# A nanobody interface with a TusA family sulfurtransferase

The target is a sulfurtransferase TusA family protein from Natrialbaceae.

Target sequence: MTDARNPDVTIDSRDASCPGPLIDLIGKVKGLDAGTVVELQPTERNSTTDVPEWLEEAGYDLVDIEERNEYWSIYLEVN

Starting nanobody, numbered sequentially along the chain: QVQLVESGGGLVQAGGSLRLSCAASGSYDDFLGMGWYRQAPGKQRELVAAIIGESFIIYADSVKGRFTISRDNAKNTVYLQMNSLKPGDTAVYYCNLSALEDGEIPEYWGQGTQVTVSS

Modelled complex:
């Protein structure tokens, strides 16, 4: 296992197509405390560019992106 | 409950332009995203353009540079400006809104507006 961190929350968006994973992320982070580490699990490669771009605009911290067999794990920290 | 009212569809010649409008009414806890999808006969519904959160915009590759999505926050309305239309853009266009409600993320859909691009 090559996870950069143990996430506090995991959002499974593997059945969603764009922009579903980002919508899920935005909806879920609104209720989370600063310092919470979130793992988002999209299946489409374009999420690996759209999500980090959104994080930068929103002021959240990208922690890491790991490619898995059938999905990506995108780790972020709530500020 | 949220209701979506679409307008602006129609018949246009290739190379022409159309502007779609989608007005949202009702109440929800938080706005998450709003945009346009389309479905041509025999194909799956596909994203065209969306505004996510406050100002983050996503376009399908097939419409980049030709379509522009915008939002009028005061009117709770999203617009899709469609320029340089091609016959392949022919489809029913649906407005979609995602919102946060009681810890869940329901989606709302309009009834669709037909866009037909003739060659």
């Amino acid at each position: 296992m090559t996870d950069a961190r143990n996430p506090d929350v995991t959002i499974d968006s593997r059945d969603a197509s764009c922009p579903g994973p980002l919508i899920d992320l935005i909806g879920k982070v609104k209720g989370l405390d600063a310092g919470t580490v979130v793992e988002l699990q999209p299946t489409e490669r374009n999420s690996t560019t759209d999500v980090p771009e959104w994080l930068e605009e929103a002021g959240y911290d990208l922690v890491d992106i790991e490619e898995r067999n059938e999905y990506w794990s995108i780790y972020l920290e709530v500020n | 409950q949220v209701q979506l009212v679409e307008s602006g569809g129609g018949l246009v010649q290739a190379g022409g332009s159309l502007r779609l409008s989608c007005a949202a009414s009702g109440s929800y806890d938080d706005f998450l995203g709003m945009g346009w999808y389309r479905q041509a006969p025999g194909k799956q519904r596909e994203l065209v353009a969306a505004i996510i959160g406050e100002s983050f915009i996503i376009y399908a590759d097939s419409v980049k540079g030709r379509f522009t999505i915008s939002r009028d926050n005061a009117k709770n309305t999203v617009y899709l400006q469609m320029n340089s239309l091609k016959p392949g853009d022919t489809a029913v266009y649906y407005c979609n809104l995602s919102a946060l409600e009681d810890g869940e993320i329901p989606e709302y859909w309009g009834q669709g507006t037909q866009v037909t691009v003739s060659s």

All structures and binding effects described here are computed rather than measured.

## CDR1 and CDR2 against the target helices

The first design carries I52L in CDR2, where the isoleucine packs against target P19, L22 and I23. The mutation is predicted to stabilize the complex, and this design becomes the parent, the best so far, on which further mutations are made. Leucine touches the same residues, so its advantage may lie in how its branching fits this nonpolar surface.

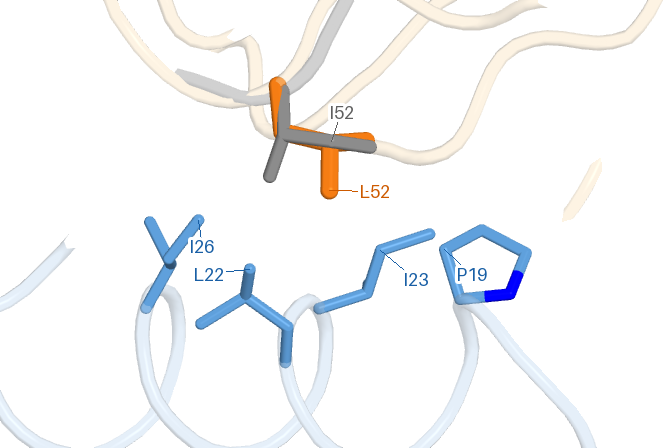
I52L beside target P19, L22, I23 and I26, with the old side chain gray, the new one orange and target residues blue. In every panel, a dashed line is a polar contact in that particular model; the text goes by what most predictions agree on, which may be fewer bonds.

The next design combines F31W and L32S in CDR1 with F56V in CDR2. F31 grazes target K30, L32 lies on target I23, I26, G27 and K30, and F56 covers target L22, D50, E53 and W54. The predicted outcome is a large loss of binding. W31 remains peripheral, S32 hydrogen-bonds to the target I23 backbone but loses G27 and K30, and V56 retains only target W54. The smaller side chains probably leave too much surface uncovered.

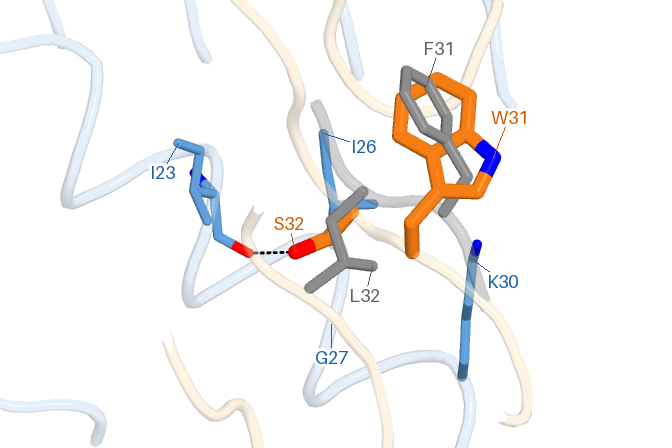
L32S and F31W with target I23, I26, G27 and K30.

A50I and G53D enlarge CDR2 residues that do little: A50 has no lasting contact, and G53 only brushes target I26. Compared with the parent, the pair produces tighter predicted binding and is carried forward. I50 reaches target P19, while D53 packs on target I26 and W54, hydrogen-bonds to W54 and forms a salt bridge with K30. Binder L52 shifts from target P19 to I26. Either mutation could account for the gain.

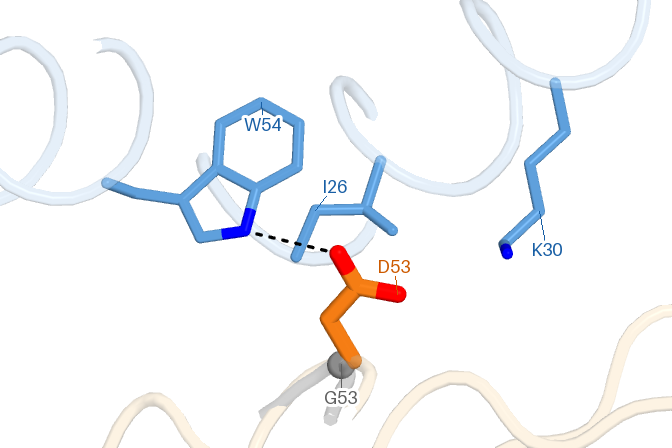
G53D with target I26, K30 and W54.

## CDR2 around target L22 and W54

F56Q replaces a ring that now spans target L22, D50, E53, W54 and E57. It is predicted to destabilize the complex. Glutamine hydrogen-bonds to the backbone of target D50 and W54 but no longer touches L22, suggesting that polar bonds do not compensate for the ring's packing.

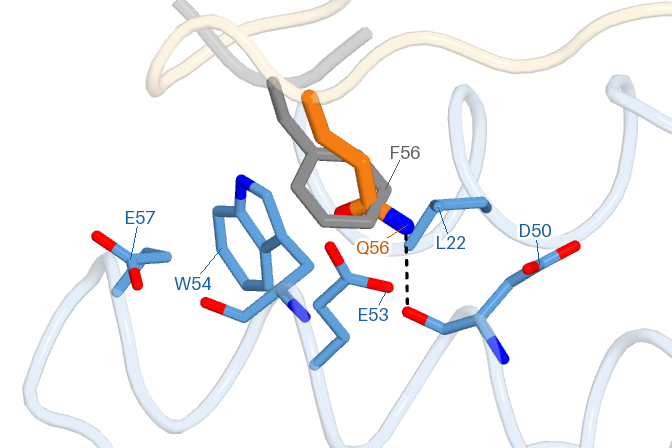
F56Q with target L22, D50, E53, W54 and E57.

D53W and F56R together replace the aspartate paired with target K30 and the ring that reaches target L22. The computed outcome is a large loss of binding. R56 forms salt bridges with target D50, E53 and E57 but leaves L22, while W53 stays on target I26 and W54 without the K30 bridge. Matching the acidic patch apparently cannot offset these losses.

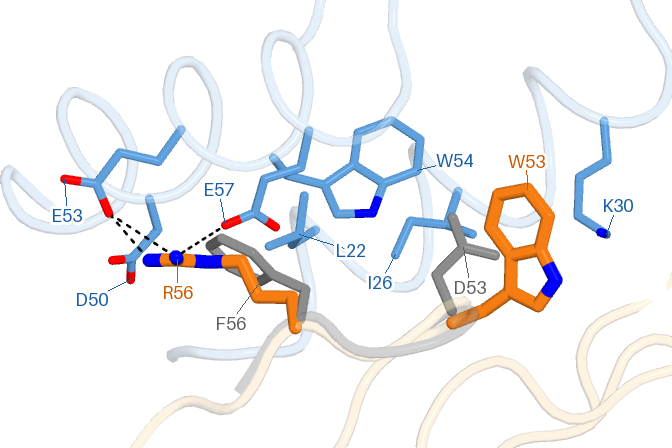
F56R and D53W with target L22, I26, K30, D50, E53, W54 and E57.

L52I reverses the first mutation, at a residue touching target L22, I23 and I26, and I58N alters the CDR2 contact with target C18. This design produces much looser predicted binding than the parent. I52 touches only target P19 and L22, and N58 trades C18 for a hydrogen bond to target D50. Reduced nonpolar packing at either position is a plausible cause.

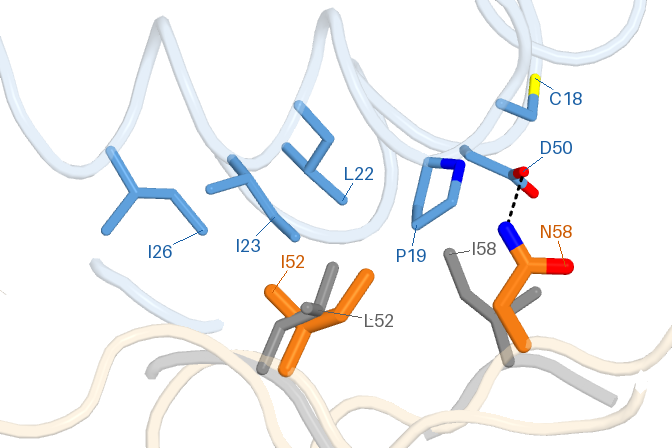
L52I and I58N with target C18, P19, L22, I23, I26 and D50.

## The flanking loops and the nonpolar patch

D30T changes a CDR1 residue that packs and forms a salt bridge with target K30. It comes with G103D and P106V, at CDR3 positions with no persistent target contact. The combination is predicted to stabilize the complex and becomes the parent. T30 keeps the packing without the bridge, D103 and V106 stay off the target, and binder L32 loses target I23. These contacts do not explain the gain.

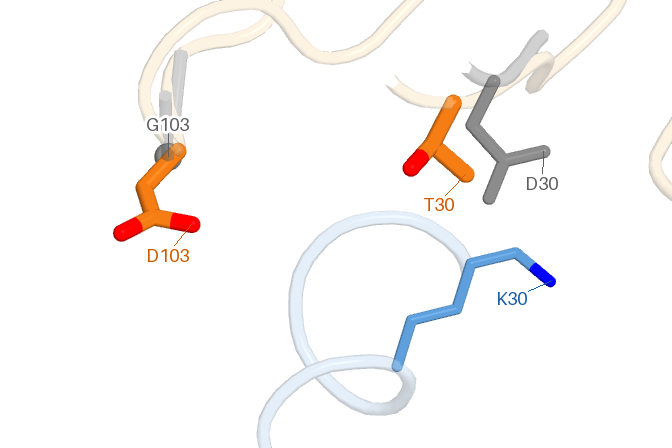
D30T and G103D with target K30.

I50V shortens the side chain on target P19, and F56R again replaces the ring over target L22 and W54. The modelled outcome is a loss of binding. V50 still touches P19, whereas R56 bridges to target D50, E53 and E57 but loses L22 and W54. Lost ring packing is the likelier cause, although the mutations are not separated.

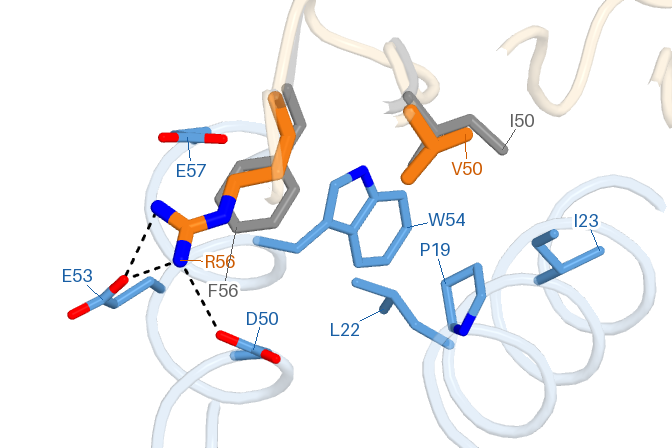
F56R and I50V with target P19, L22, I23, D50, E53, W54 and E57.

L52E changes the leucine on target L22, I23 and I26, while I58L reshapes the residue on target C18. Relative to the parent, they produce much looser predicted binding. E52 keeps the same neighbors, which probably places its charge at a cost among nonpolar groups. L58 moves from C18 to target D50, which binder F56 no longer touches.

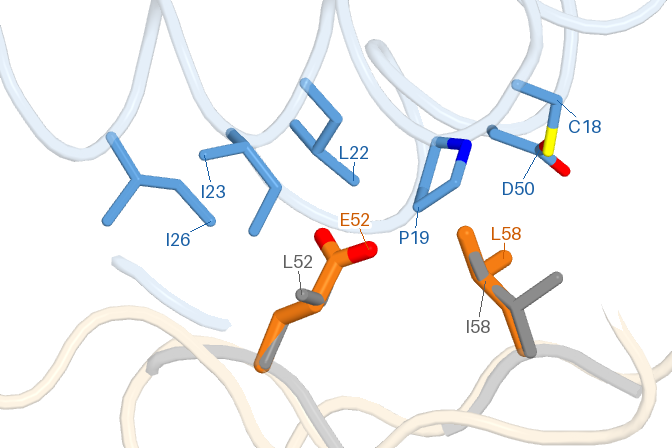
L52E and I58L with target C18, P19, L22, I23, I26 and D50.

L32K and L100H replace leucines that meet at target G27, one from CDR1 and one from CDR3; L32 also touches target I26 and K30. The pair is predicted to destabilize the complex greatly. K32 loses target K30, whose like charge may repel it, and H100 scarcely reaches G27. The helix surface exposed by this glycine may suit nonpolar partners better.

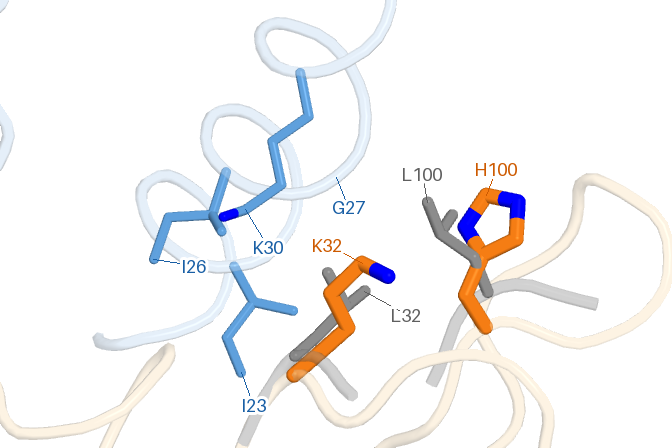
L32K and L100H with target I23, I26, G27 and K30.

## Side-chain size and charge across the helical face

F56W enlarges the ring lying across target L22, D50, E53, W54 and E57. The predicted outcome is a loss of binding. Tryptophan loses L22 and D50, and binder D53 loses its hydrogen bond and packing with target W54. The site seems to select for phenylalanine's shape, since aromatic character alone is insufficient.

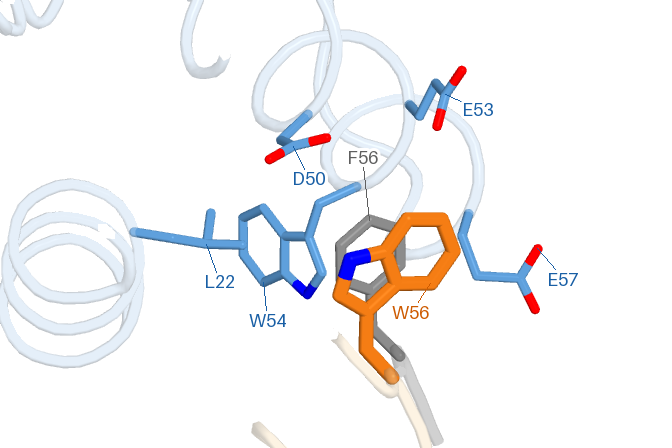
F56W with target L22, D50, E53, W54 and E57.

L32F places a ring where leucine touches target I26, G27 and K30. Compared with the parent, it produces looser predicted binding. F32 adds target I23, but binder L52 loses that residue, T30 loses target K30 and I58 loses target C18. The extra bulk may displace neighboring side chains.

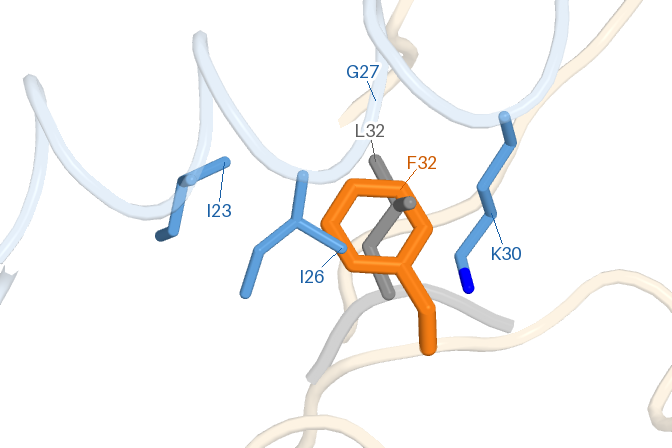
L32F with target I23, I26, G27 and K30.

L32N, S55K and F56R alter the leucine on target I26, G27 and K30, a CDR2 serine that skims target E57, and the ring over target L22 and W54. They are predicted to destabilize the complex severely. No reliable binding arrangement emerges, so new contacts cannot be assigned. Removing nonpolar anchors from both loops may be responsible.

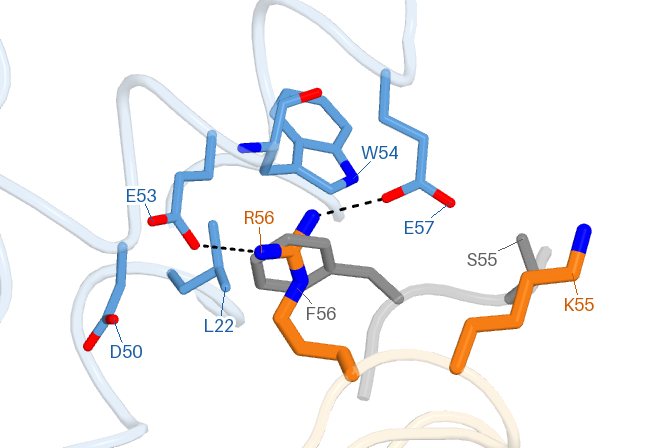
F56R and S55K with target L22, D50, E53, W54 and E57.

L52R and L100E put charges in place of the leucine on target L22, I23 and I26 and the leucine on target G27. The computed outcome is a large loss of binding. The model cannot place this nanobody with confidence, but the result is consistent with this surface disfavoring charges of either sign.

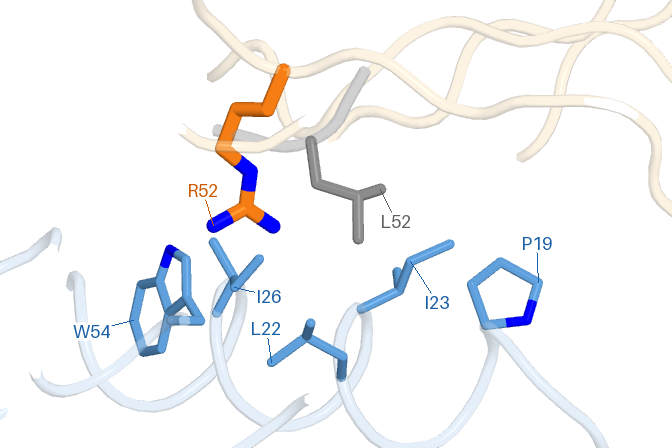
L52R, laid onto the parent's pose, with target P19, L22, I23, I26 and W54.

F56L and I58A shrink the ring across target L22, D50, E53, W54 and E57 and the isoleucine on target C18. Against the parent, they produce much looser predicted binding. L56 retains only E53 and W54, A58 makes no stable contact, and binder L52 slips from target I26 to P19. Nonpolar character without enough reach appears inadequate.

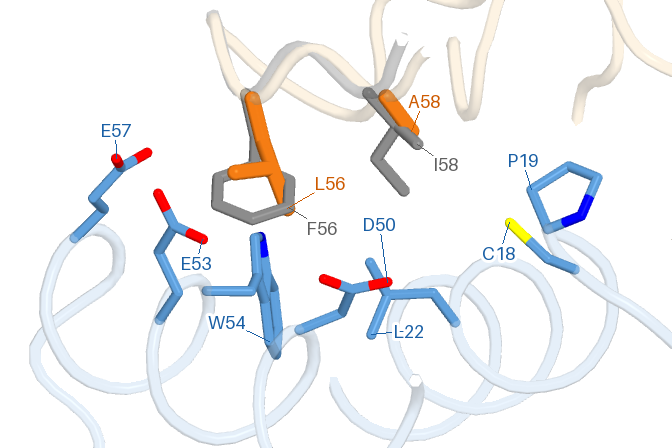
F56L and I58A with target C18, P19, L22, D50, E53, W54 and E57.

D53K reverses the charge of the residue touching target I26, K30 and W54, and S98G removes a CDR3 side chain resting on target I23. The pair is predicted to destabilize the complex greatly. K53 keeps I26 and a backbone hydrogen bond to W54 but loses the K30 bridge, while G98 leaves the target. Charge repulsion and lost packing may both contribute.

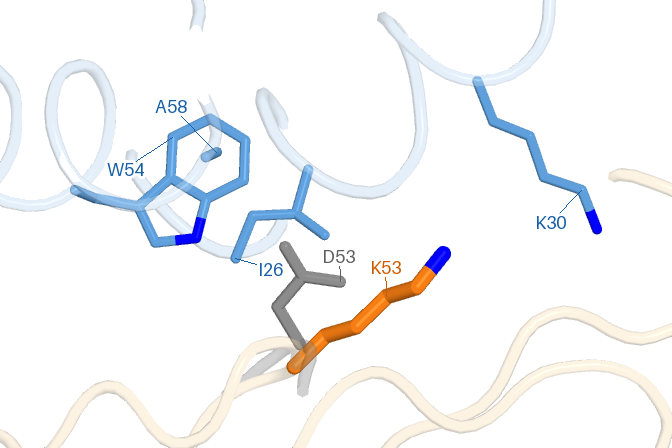
D53K with target I26, K30, W54 and A58.

## What the target favors

The best design carries D30T, A50I, I52L, G53D, G103D and P106V. Its interface is modelled with confidence, and its predicted binding is far better than that of the starting nanobody.

Final sequence: QVQLVESGGGLVQAGGSLRLSCAASGSYDTFLGMGWYRQAPGKQRELVAIILDESFIIYADSVKGRFTISRDNAKNTVYLQMNSLKPGDTAVYYCNLSALEDDEIVEYWGQGTQVTVSS

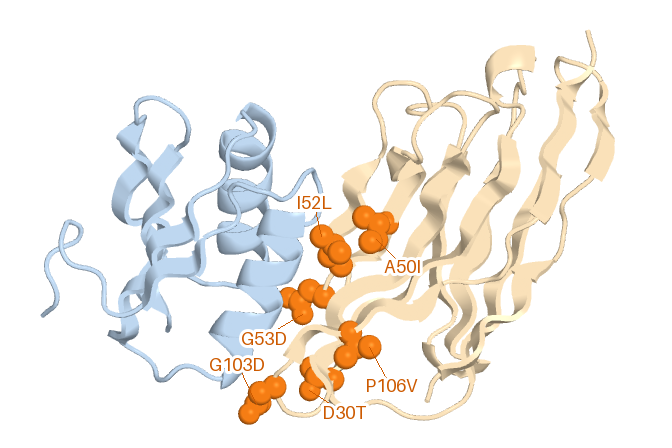
The final complex, with the target pale blue, the binder pale orange and side chains that differ from the start as orange spheres.

The predictions favor a closely fitted, largely nonpolar interface. The clearest preferences, from single mutations, are leucine at binder position 52, on target L22, I23 and I26; leucine at 32, over target I26, G27 and K30; and phenylalanine at 56, reaching target L22 and W54.

Combined mutations give less direct support for aspartate at binder position 53, pairing with target K30 and W54, and for aliphatic residues at the margins: I50 on target P19, I58 on target C18 and L100 on target G27. Binder position 30 does not appear to need its salt bridge.

The predictions argue against charged or polar replacements for the interface leucines, larger rings at binder positions 32 and 56, and smaller side chains at 56 and 58. They also disfavor trading F56 for polar or charged contacts with the acidic helix, since every replacement that can be placed loses target L22.